Mutating a nanobody against the arginine repressor

Target, an arginine repressor sequence from Enterobacterales: MPTTTSPLKNLVLDVDHNDAVVVIHTSPGAAQLIARLLDSLGKSQGILGTIAGDDTIFVTPVQRLYRSEAA

Starting nanobody: QVQLQESGGGLVQAGGSLRLSCKASGITLSYARMTWYRQAPGKERELVALIWPFGSEQTVDSVKGRFTISRDNVQNTVYLEMNNLKPEDTAVYYCNAFDFLTLEEYWGQGTQVTVSS

A model of the two together, with the target as the first chain:
């Protein structure tokens, strides 16, 4: 899992949120690839899931953290 | 360059309290999911609590009601308030950041918490 330097970081243009989700705006065409990276973090990292369009990702948190498995 | 510096660990009697701090530099906490992990001797590192950019915070069941994560975006600092400490809470506690703007993960060096019976 890439955890140091990501070649995708230049494609994220903005991060915002409301009371429930993180909203990520990306360069056109980049959202699905970045969303796959975020999905790889999984529920043990608090992410229930993502949905991506062409240039926008919604990241949704789990409602409840369970004890994580060993890293 | 991003740095996370933990502080506030130490030796405390069971039932006592400690507050850990994690001062961040080189990132903006409002774009990051901040997490506390701990690792006890002979065990694997485990997640303890996290806080989202929108302020929602979550803790694992084993510390629920005893530990509270919070942050101060002006001071760029994350806290872990630990109450009613137990010997099983003895571990090195690590601050972790996932920055949604850069898609990078960062780790602090850790701070030792020792709870004596």
């Amino acid at each position: 899992m890439p955890t140091t330097t990501s070649p995708l970081k230049n494609l994220v243009l903005d991060v915002d949120h409301n009371d429930a989700v993180v909203v990520i705006h990306t360069s056109p065409g980049a959202a699905q690839l970045i969303a796959r990276l975020l999905d790889s973090l999984g529920k043990s990292q608090g992410i229930l899931g993502t949905i991506a369009g062409d240039d926008t990702i919604f990241v949704t948190p789990v409602q409840r953290l369970y004890r994580s498995e060993a890293a | 360059q991003v740095q996370l510096q933990e502080s506030g660990g130490g030796l405390v009697q069971a039932g006592g309290s400690l507050r850990l701090s994690c001062k961040a530099s080189g990132i903006t906490l409002s774009y990051a999911r901040m997490t506390w992990y701990r690792q006890a001797p002979g065990k694997e590192r485990e997640l303890v609590a996290l806080i989202w950019p929108f302020g929602s915070e979550q803790t694992v069941d084993s510390v629920k009601g005893r530990f509270t994560i919070s942050r101060d975006n002006v001071q760029n600092t994350v806290y872990l308030e630990m109450n009613n400490l137990k010997p099983e809470d003895t571990a090195v506690y690590y601050c972790n950041a996932f920055d949604f703007l850069t898609l990078e993960e960062y780790w602090g060096q850790g701070t030792q918490v020792t709870v004596s019976s």

Residues are numbered sequentially along each chain, not by an antibody scheme. The site spans a hydrophobic strand surface (target V15, V22, V59, P61), a helical patch (target L8, I34, L37, L38) and the loops beside them. The binder's CDR3 lies across the helices and strands, its CDR2 covers the strands and loops, and its R33 and Y37 hydrogen bond to target Q45. Every structure and every change in binding described here is a prediction, with nothing measured.

Trial 1 combines F54Y, F100W and L101T, and underperforms the start in silico. Originally, F54 lies along the target loop around A20, F100 sits among target V15, V22, I24 and L38, and L101 rests on target V15. The variant cannot be placed reliably, so its contacts are unknown. Larger rings may crowd the site, or threonine may cover it less well. The start remains the reference, the best design so far and the one to which new mutations are applied.

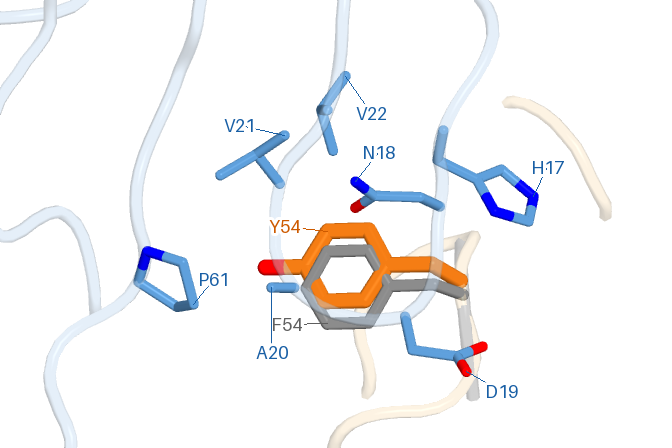
F54Y, overlaid on the earlier pose beside target H17 to V22 and P61, with the old side chain gray, the new one orange and target residues blue. These views use one predicted model apiece and draw its polar contacts as dashes; some don't hold up in repeat predictions, and the text doesn't count them.

Trial 2, Y31V with E105Q, outperforms the reference in silico. V31 meets target V15 as the tyrosine did, so a small hydrophobic group seems sufficient there. Position 105 goes from no stable contact to grazing target T3 and Q45, and binder P53 picks up target H17. Either mutation could be responsible, and both carry forward.

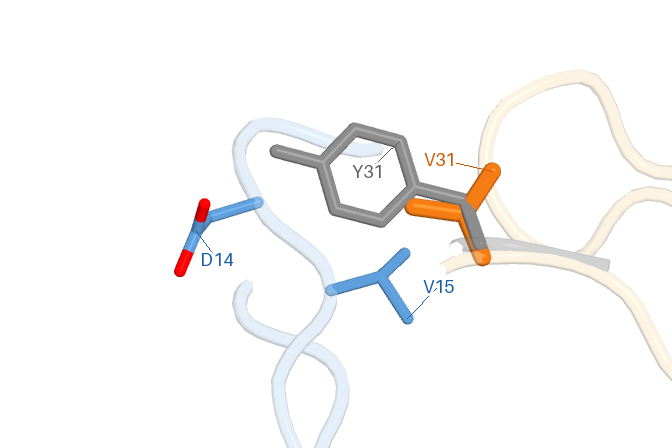
Y31V beside target D14 and V15.

Trial 3 makes L103Y and Q105M, and the computed result falls far below the reference. L103 had been nestled among target L8, V12, I34 and L37, while Q105 made only glancing contact. No dependable pose emerges. A rigid ring with a polar tip plausibly fits that aliphatic patch poorly, though the methionine may contribute.

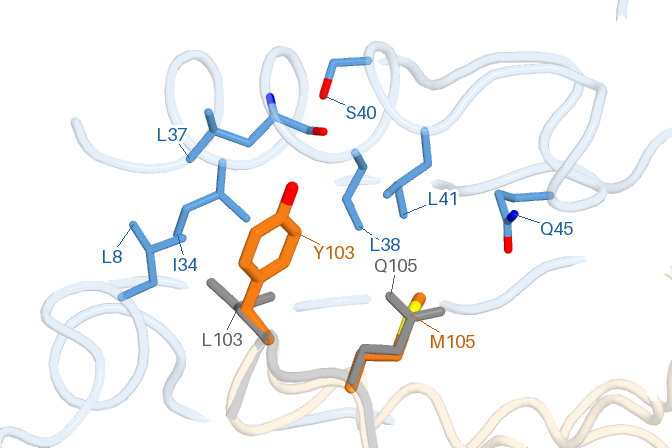
L103Y and Q105M with target L8, I34, L37, L38, L41 and Q45.

Trial 4 pairs F100A with T102R and underperforms heavily in silico. In the reference, F100 covers target V15, V22 and L38, and T102 brushes target K9. The new arrangement is uncertain, but alanine would leave hydrophobic surface uncovered, and arginine would bring positive charge close to a lysine.

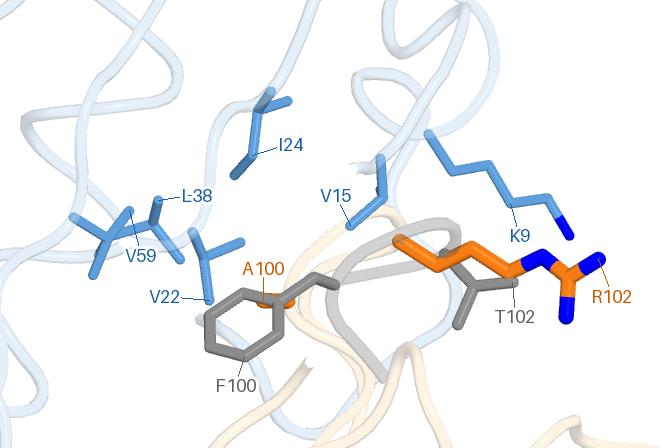
F100A and T102R, overlaid on the earlier pose, with target K9, V15, V22, I24, L38 and V59.

Trial 5 introduces W52F, P53N and F100R, with a large drop in predicted binding. W52 had spanned target V22, G46, I47, V59 and P61, with P53 against target H17 and V22 and F100 also meeting that valine. The variant has no trustworthy pose. A smaller ring, an amide and a charge probably undo the hydrophobic cluster around target V22, in shares that cannot be separated.

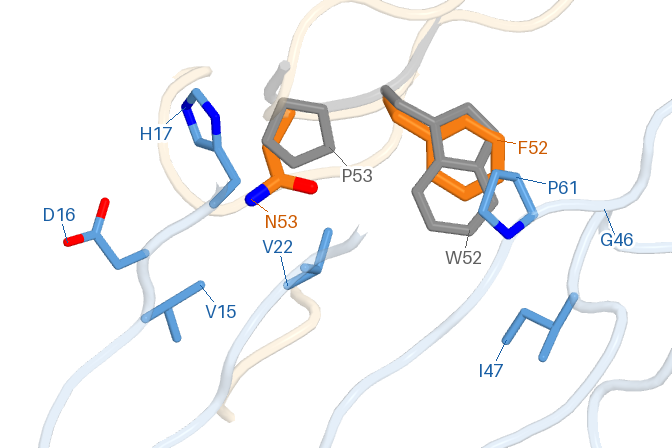
W52F and P53N, overlaid on the earlier pose, near target H17, V22, G46, I47 and P61.

In trial 6, R33Y and Q58H underperform in silico. R33 had hydrogen bonded to both backbone and side chain of target Q45, whereas Y33 bonds to the backbones of target Q45 and G46. H58 touches target V62 but lacks the glutamine's backbone bond there and its contact with target L65. The nanobody shifts, its L47 and L50 leave target L65, and its E46 loses a salt bridge to target R67. The new rings may fit only at the expense of this flank.

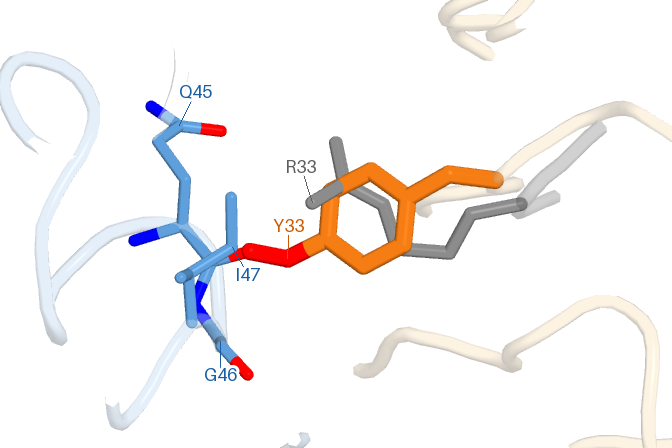
R33Y beside target Q45, G46 and I47.

Trial 7 brings L29F and F98Y, which together outperform the reference in the calculation. Neither residue at 29 holds a lasting contact, and Y98 lies on target L38 and L41 just as F98 did. Binder F54 gains target N18 and binder Q58 settles against target V62, while binder W52 loses target G46 and binder E46 its bridge to target R67. These exchanges do not clearly explain the gain. Both mutations join the reference.

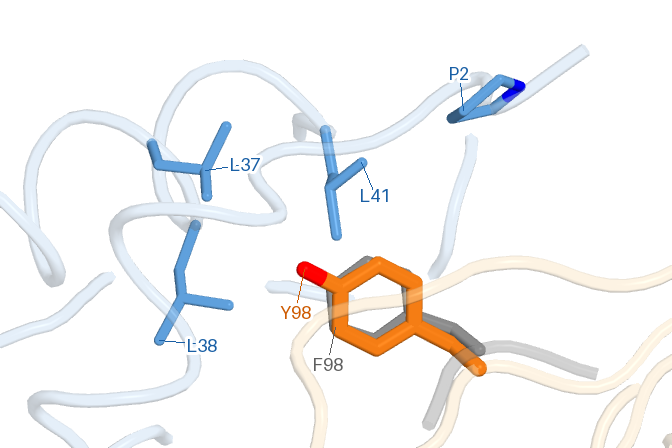
F98Y with target P2, L37, L38 and L41.

Trial 8, F54Y with Q105T, underperforms by a wide margin in silico. Y54 still follows target H17 to V22 and adds a hydrogen bond to the backbone of target A20, but no longer reaches target P61. T105 gives up the light contacts with target T3 and Q45, and binder Q58 leaves target V62. The added bond apparently cannot offset these losses.

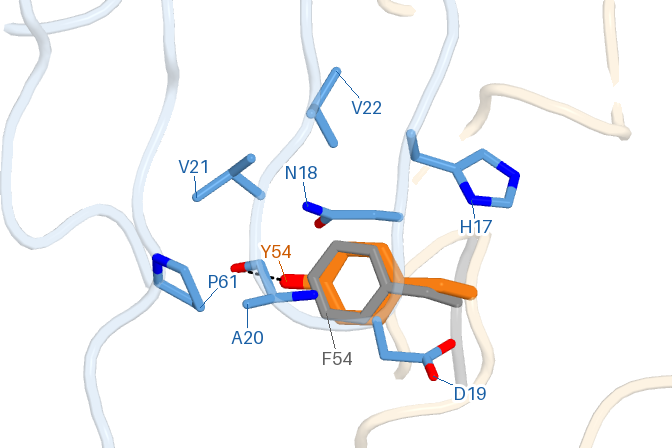
F54Y against target H17 to V22 and P61.

Trial 9 makes L50T, W52F and F100W, and predicted binding is much poorer. Beforehand, L50 touches target L65, and W52 and F100 share target V22. The variant's placement is unresolved. Shrinking one ring while enlarging the other may spoil their joint fit, and threonine offers less hydrophobic surface than leucine.

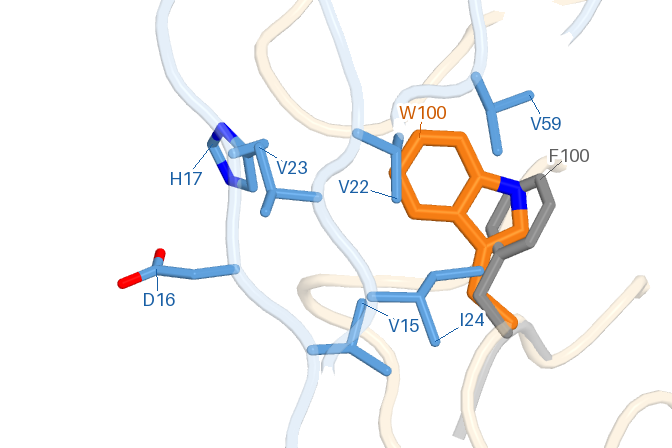
F100W, overlaid on the earlier pose, among target V15, H17, V22, I24 and V59.

Trial 10 combines F54T, Y98L and L101G, and underperforms in silico. T54 retains target H17 to V21 but loses target V22 and P61. Where Y98 covered target L38 and L41, leucine just reaches the latter. Where L101 lay on target D14 and V15, glycine skims target V12 and V15. Binder R33 also loosens against target Q45. The smaller side chains seem to leave the interface underfilled.

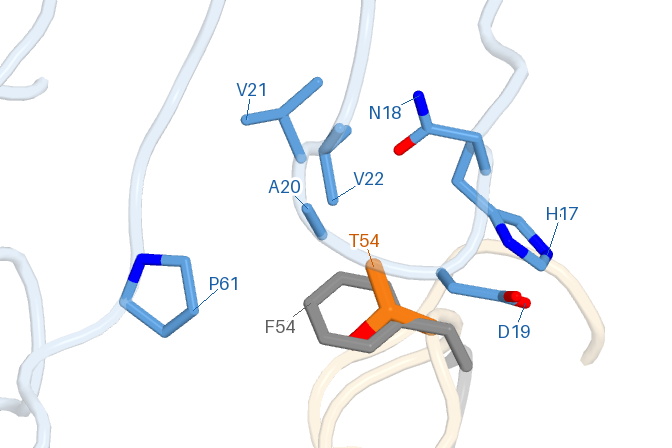
F54T beside target H17 to V22 and P61.

With W52Y and E104S, trial 11 falls far short of the reference in silico. It removes the indole that spans target V22, I47, V59 and P61, and the carboxylate that hydrogen bonds to target T4 and S6. New contacts cannot be assigned with confidence. Tyrosine may be too narrow for the first role, and serine too short for the second.

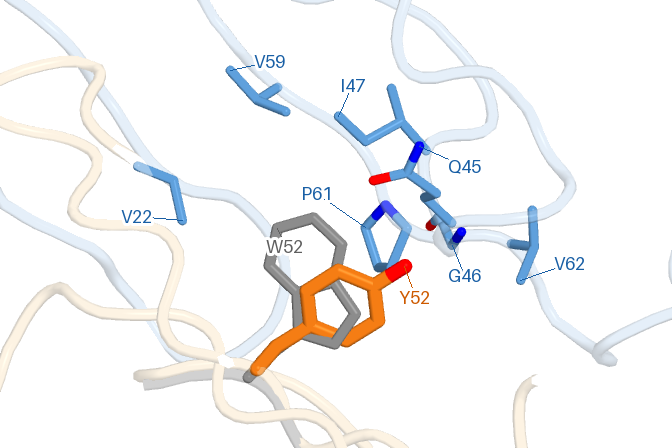
W52Y, overlaid on the earlier pose, with target V22, G46, I47, V59 and P61.

Trial 12, S30D with L103F, strongly underperforms in the calculation. S30 had only grazed target H17, while L103 filled the patch of target L8, V12, I34 and L37 and bonded through its backbone to target T5. No reliable pose is found. Taken with trial 3, this suggests that a ring suits position 103 poorly even without a hydroxyl, although the new charge at 30 could also matter.

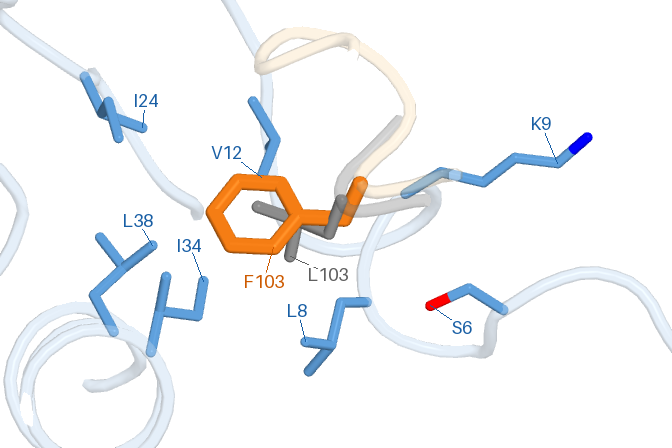
L103F among target L8, K9, V12, I34 and L38.

Trial 13 makes P53I and E104Q, and modelled binding drops sharply. P53 had rested on target H17 and V22, and E104 had bonded to target T4 and S6. The variant's contacts are uncertain. Proline may hold CDR2 in shape between its two aromatic residues, and a neutral amide may accept hydrogen bonds less well than a carboxylate.

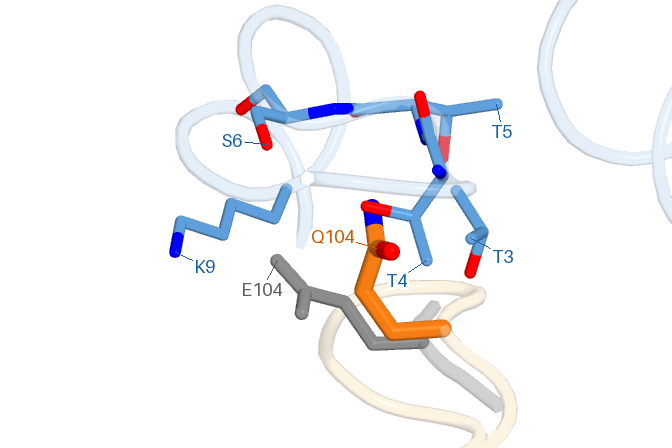
E104Q, overlaid on the earlier pose, near target T3 to S6 and K9.

Trial 14 combines R33N, Q58V and T102S, and outperforms the reference by a wide margin in silico. N33 keeps the bond to the backbone of target Q45 with less bulk and no charge. V58 holds target V62 and L65 and adds target Q63, while S102 grazes target K9 as threonine did. Binder Y37 gains a bond to the backbone of target S44, binder L50 moves from target L65 to Q45 and G46, and binder F54 loses target V22. Shorter side chains may let this face sit closer, though no single mutation can be credited. All three carry forward.

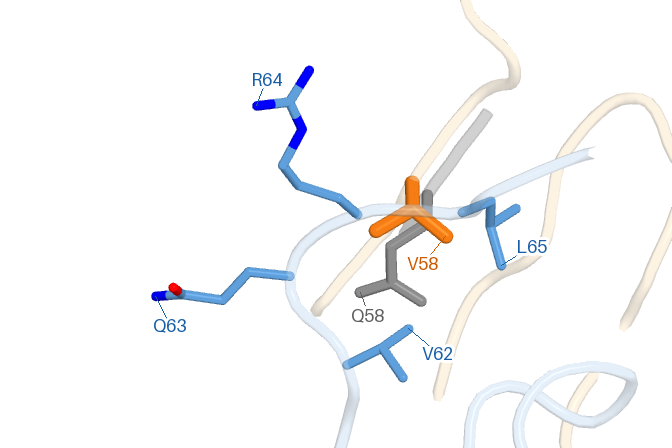
Q58V beside target V62, Q63, R64 and L65.

Trial 15, V31I with Y98F, comes out about level in silico. I31 meets target V15 as valine did, F98 keeps target L38, L41 and Q45, and binder L47 adds target E69. The hydroxyl at 98 looks dispensable here, which cautions against crediting it for trial 7. The reference is unchanged.

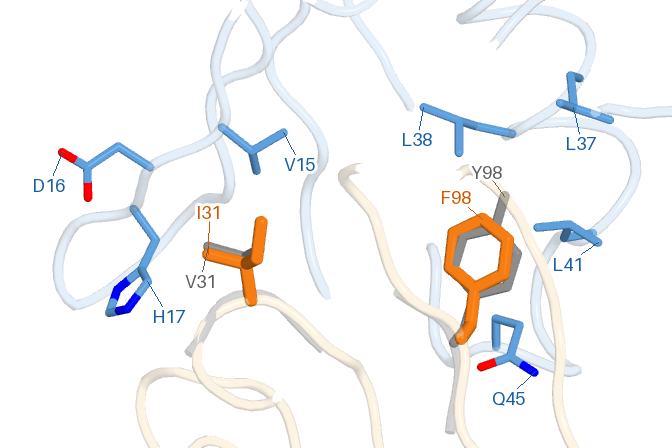
Y98F and V31I with target V15, H17, L37, L38, L41 and Q45.

Trial 16 pairs N96L with F100Y and roughly matches the reference in predicted binding. L96 trades a hydrogen bond to target Q45 for a faint touch. Y100 retains target V15, V22, L38 and V59 and adds target I24. Both mutations may be neutral, or their effects may cancel. Neither is kept.

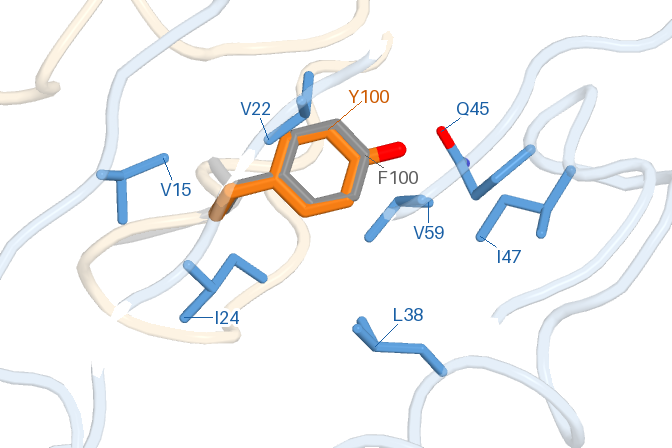
F100Y among target V15, V22, I24, L38 and V59.

The best design is that of trial 14, carrying L29F, Y31V, R33N, Q58V, F98Y, T102S and E105Q. It far outperforms the start in silico, with a confidently predicted interface.

Final nanobody: QVQLQESGGGLVQAGGSLRLSCKASGITFSVANMTWYRQAPGKERELVALIWPFGSEVTVDSVKGRFTISRDNVQNTVYLEMNNLKPEDTAVYYCNAYDFLSLEQYWGQGTQVTVSS

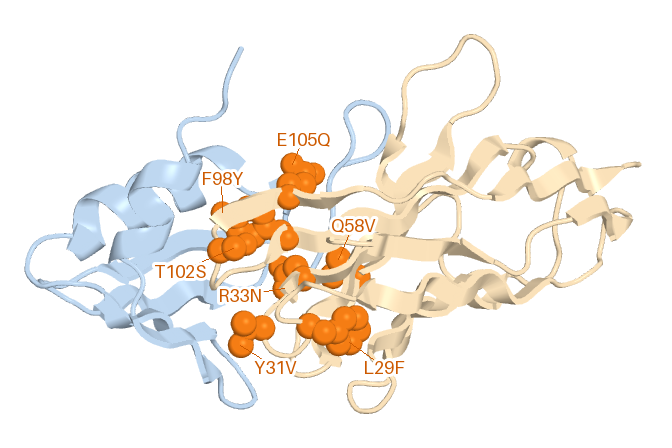
The final complex, with the target pale blue, the binder pale orange and side chains that differ from the start as orange spheres.

The predictions favor a binder with a closely fitted hydrophobic core, although the mutations came in groups and each preference is an inference. That core has tryptophan at 52 over target V22, I47, V59 and P61, proline at 53, and phenylalanine at 54 reaching from the loop around target A20 to P61. Phenylalanine or tyrosine serves at 98 against target L38 and L41, and at 100 against target V15 and V22. Leucine suits 103 in the helical patch and 101 beside target V15.

Around the core, the predictions favor compact residues, namely valine or isoleucine at 31, asparagine at 33 and valine at 58, along with hydrogen bonds to target S44 and Q45 and a glutamate at 104 facing the target's N-terminal segment. They argue against smaller rings at 52, tyrosine or threonine at 54, aromatic residues at 103, tryptophan, alanine or arginine at 100, rings at 33 and 58 together, and replacing binder P53 or E104.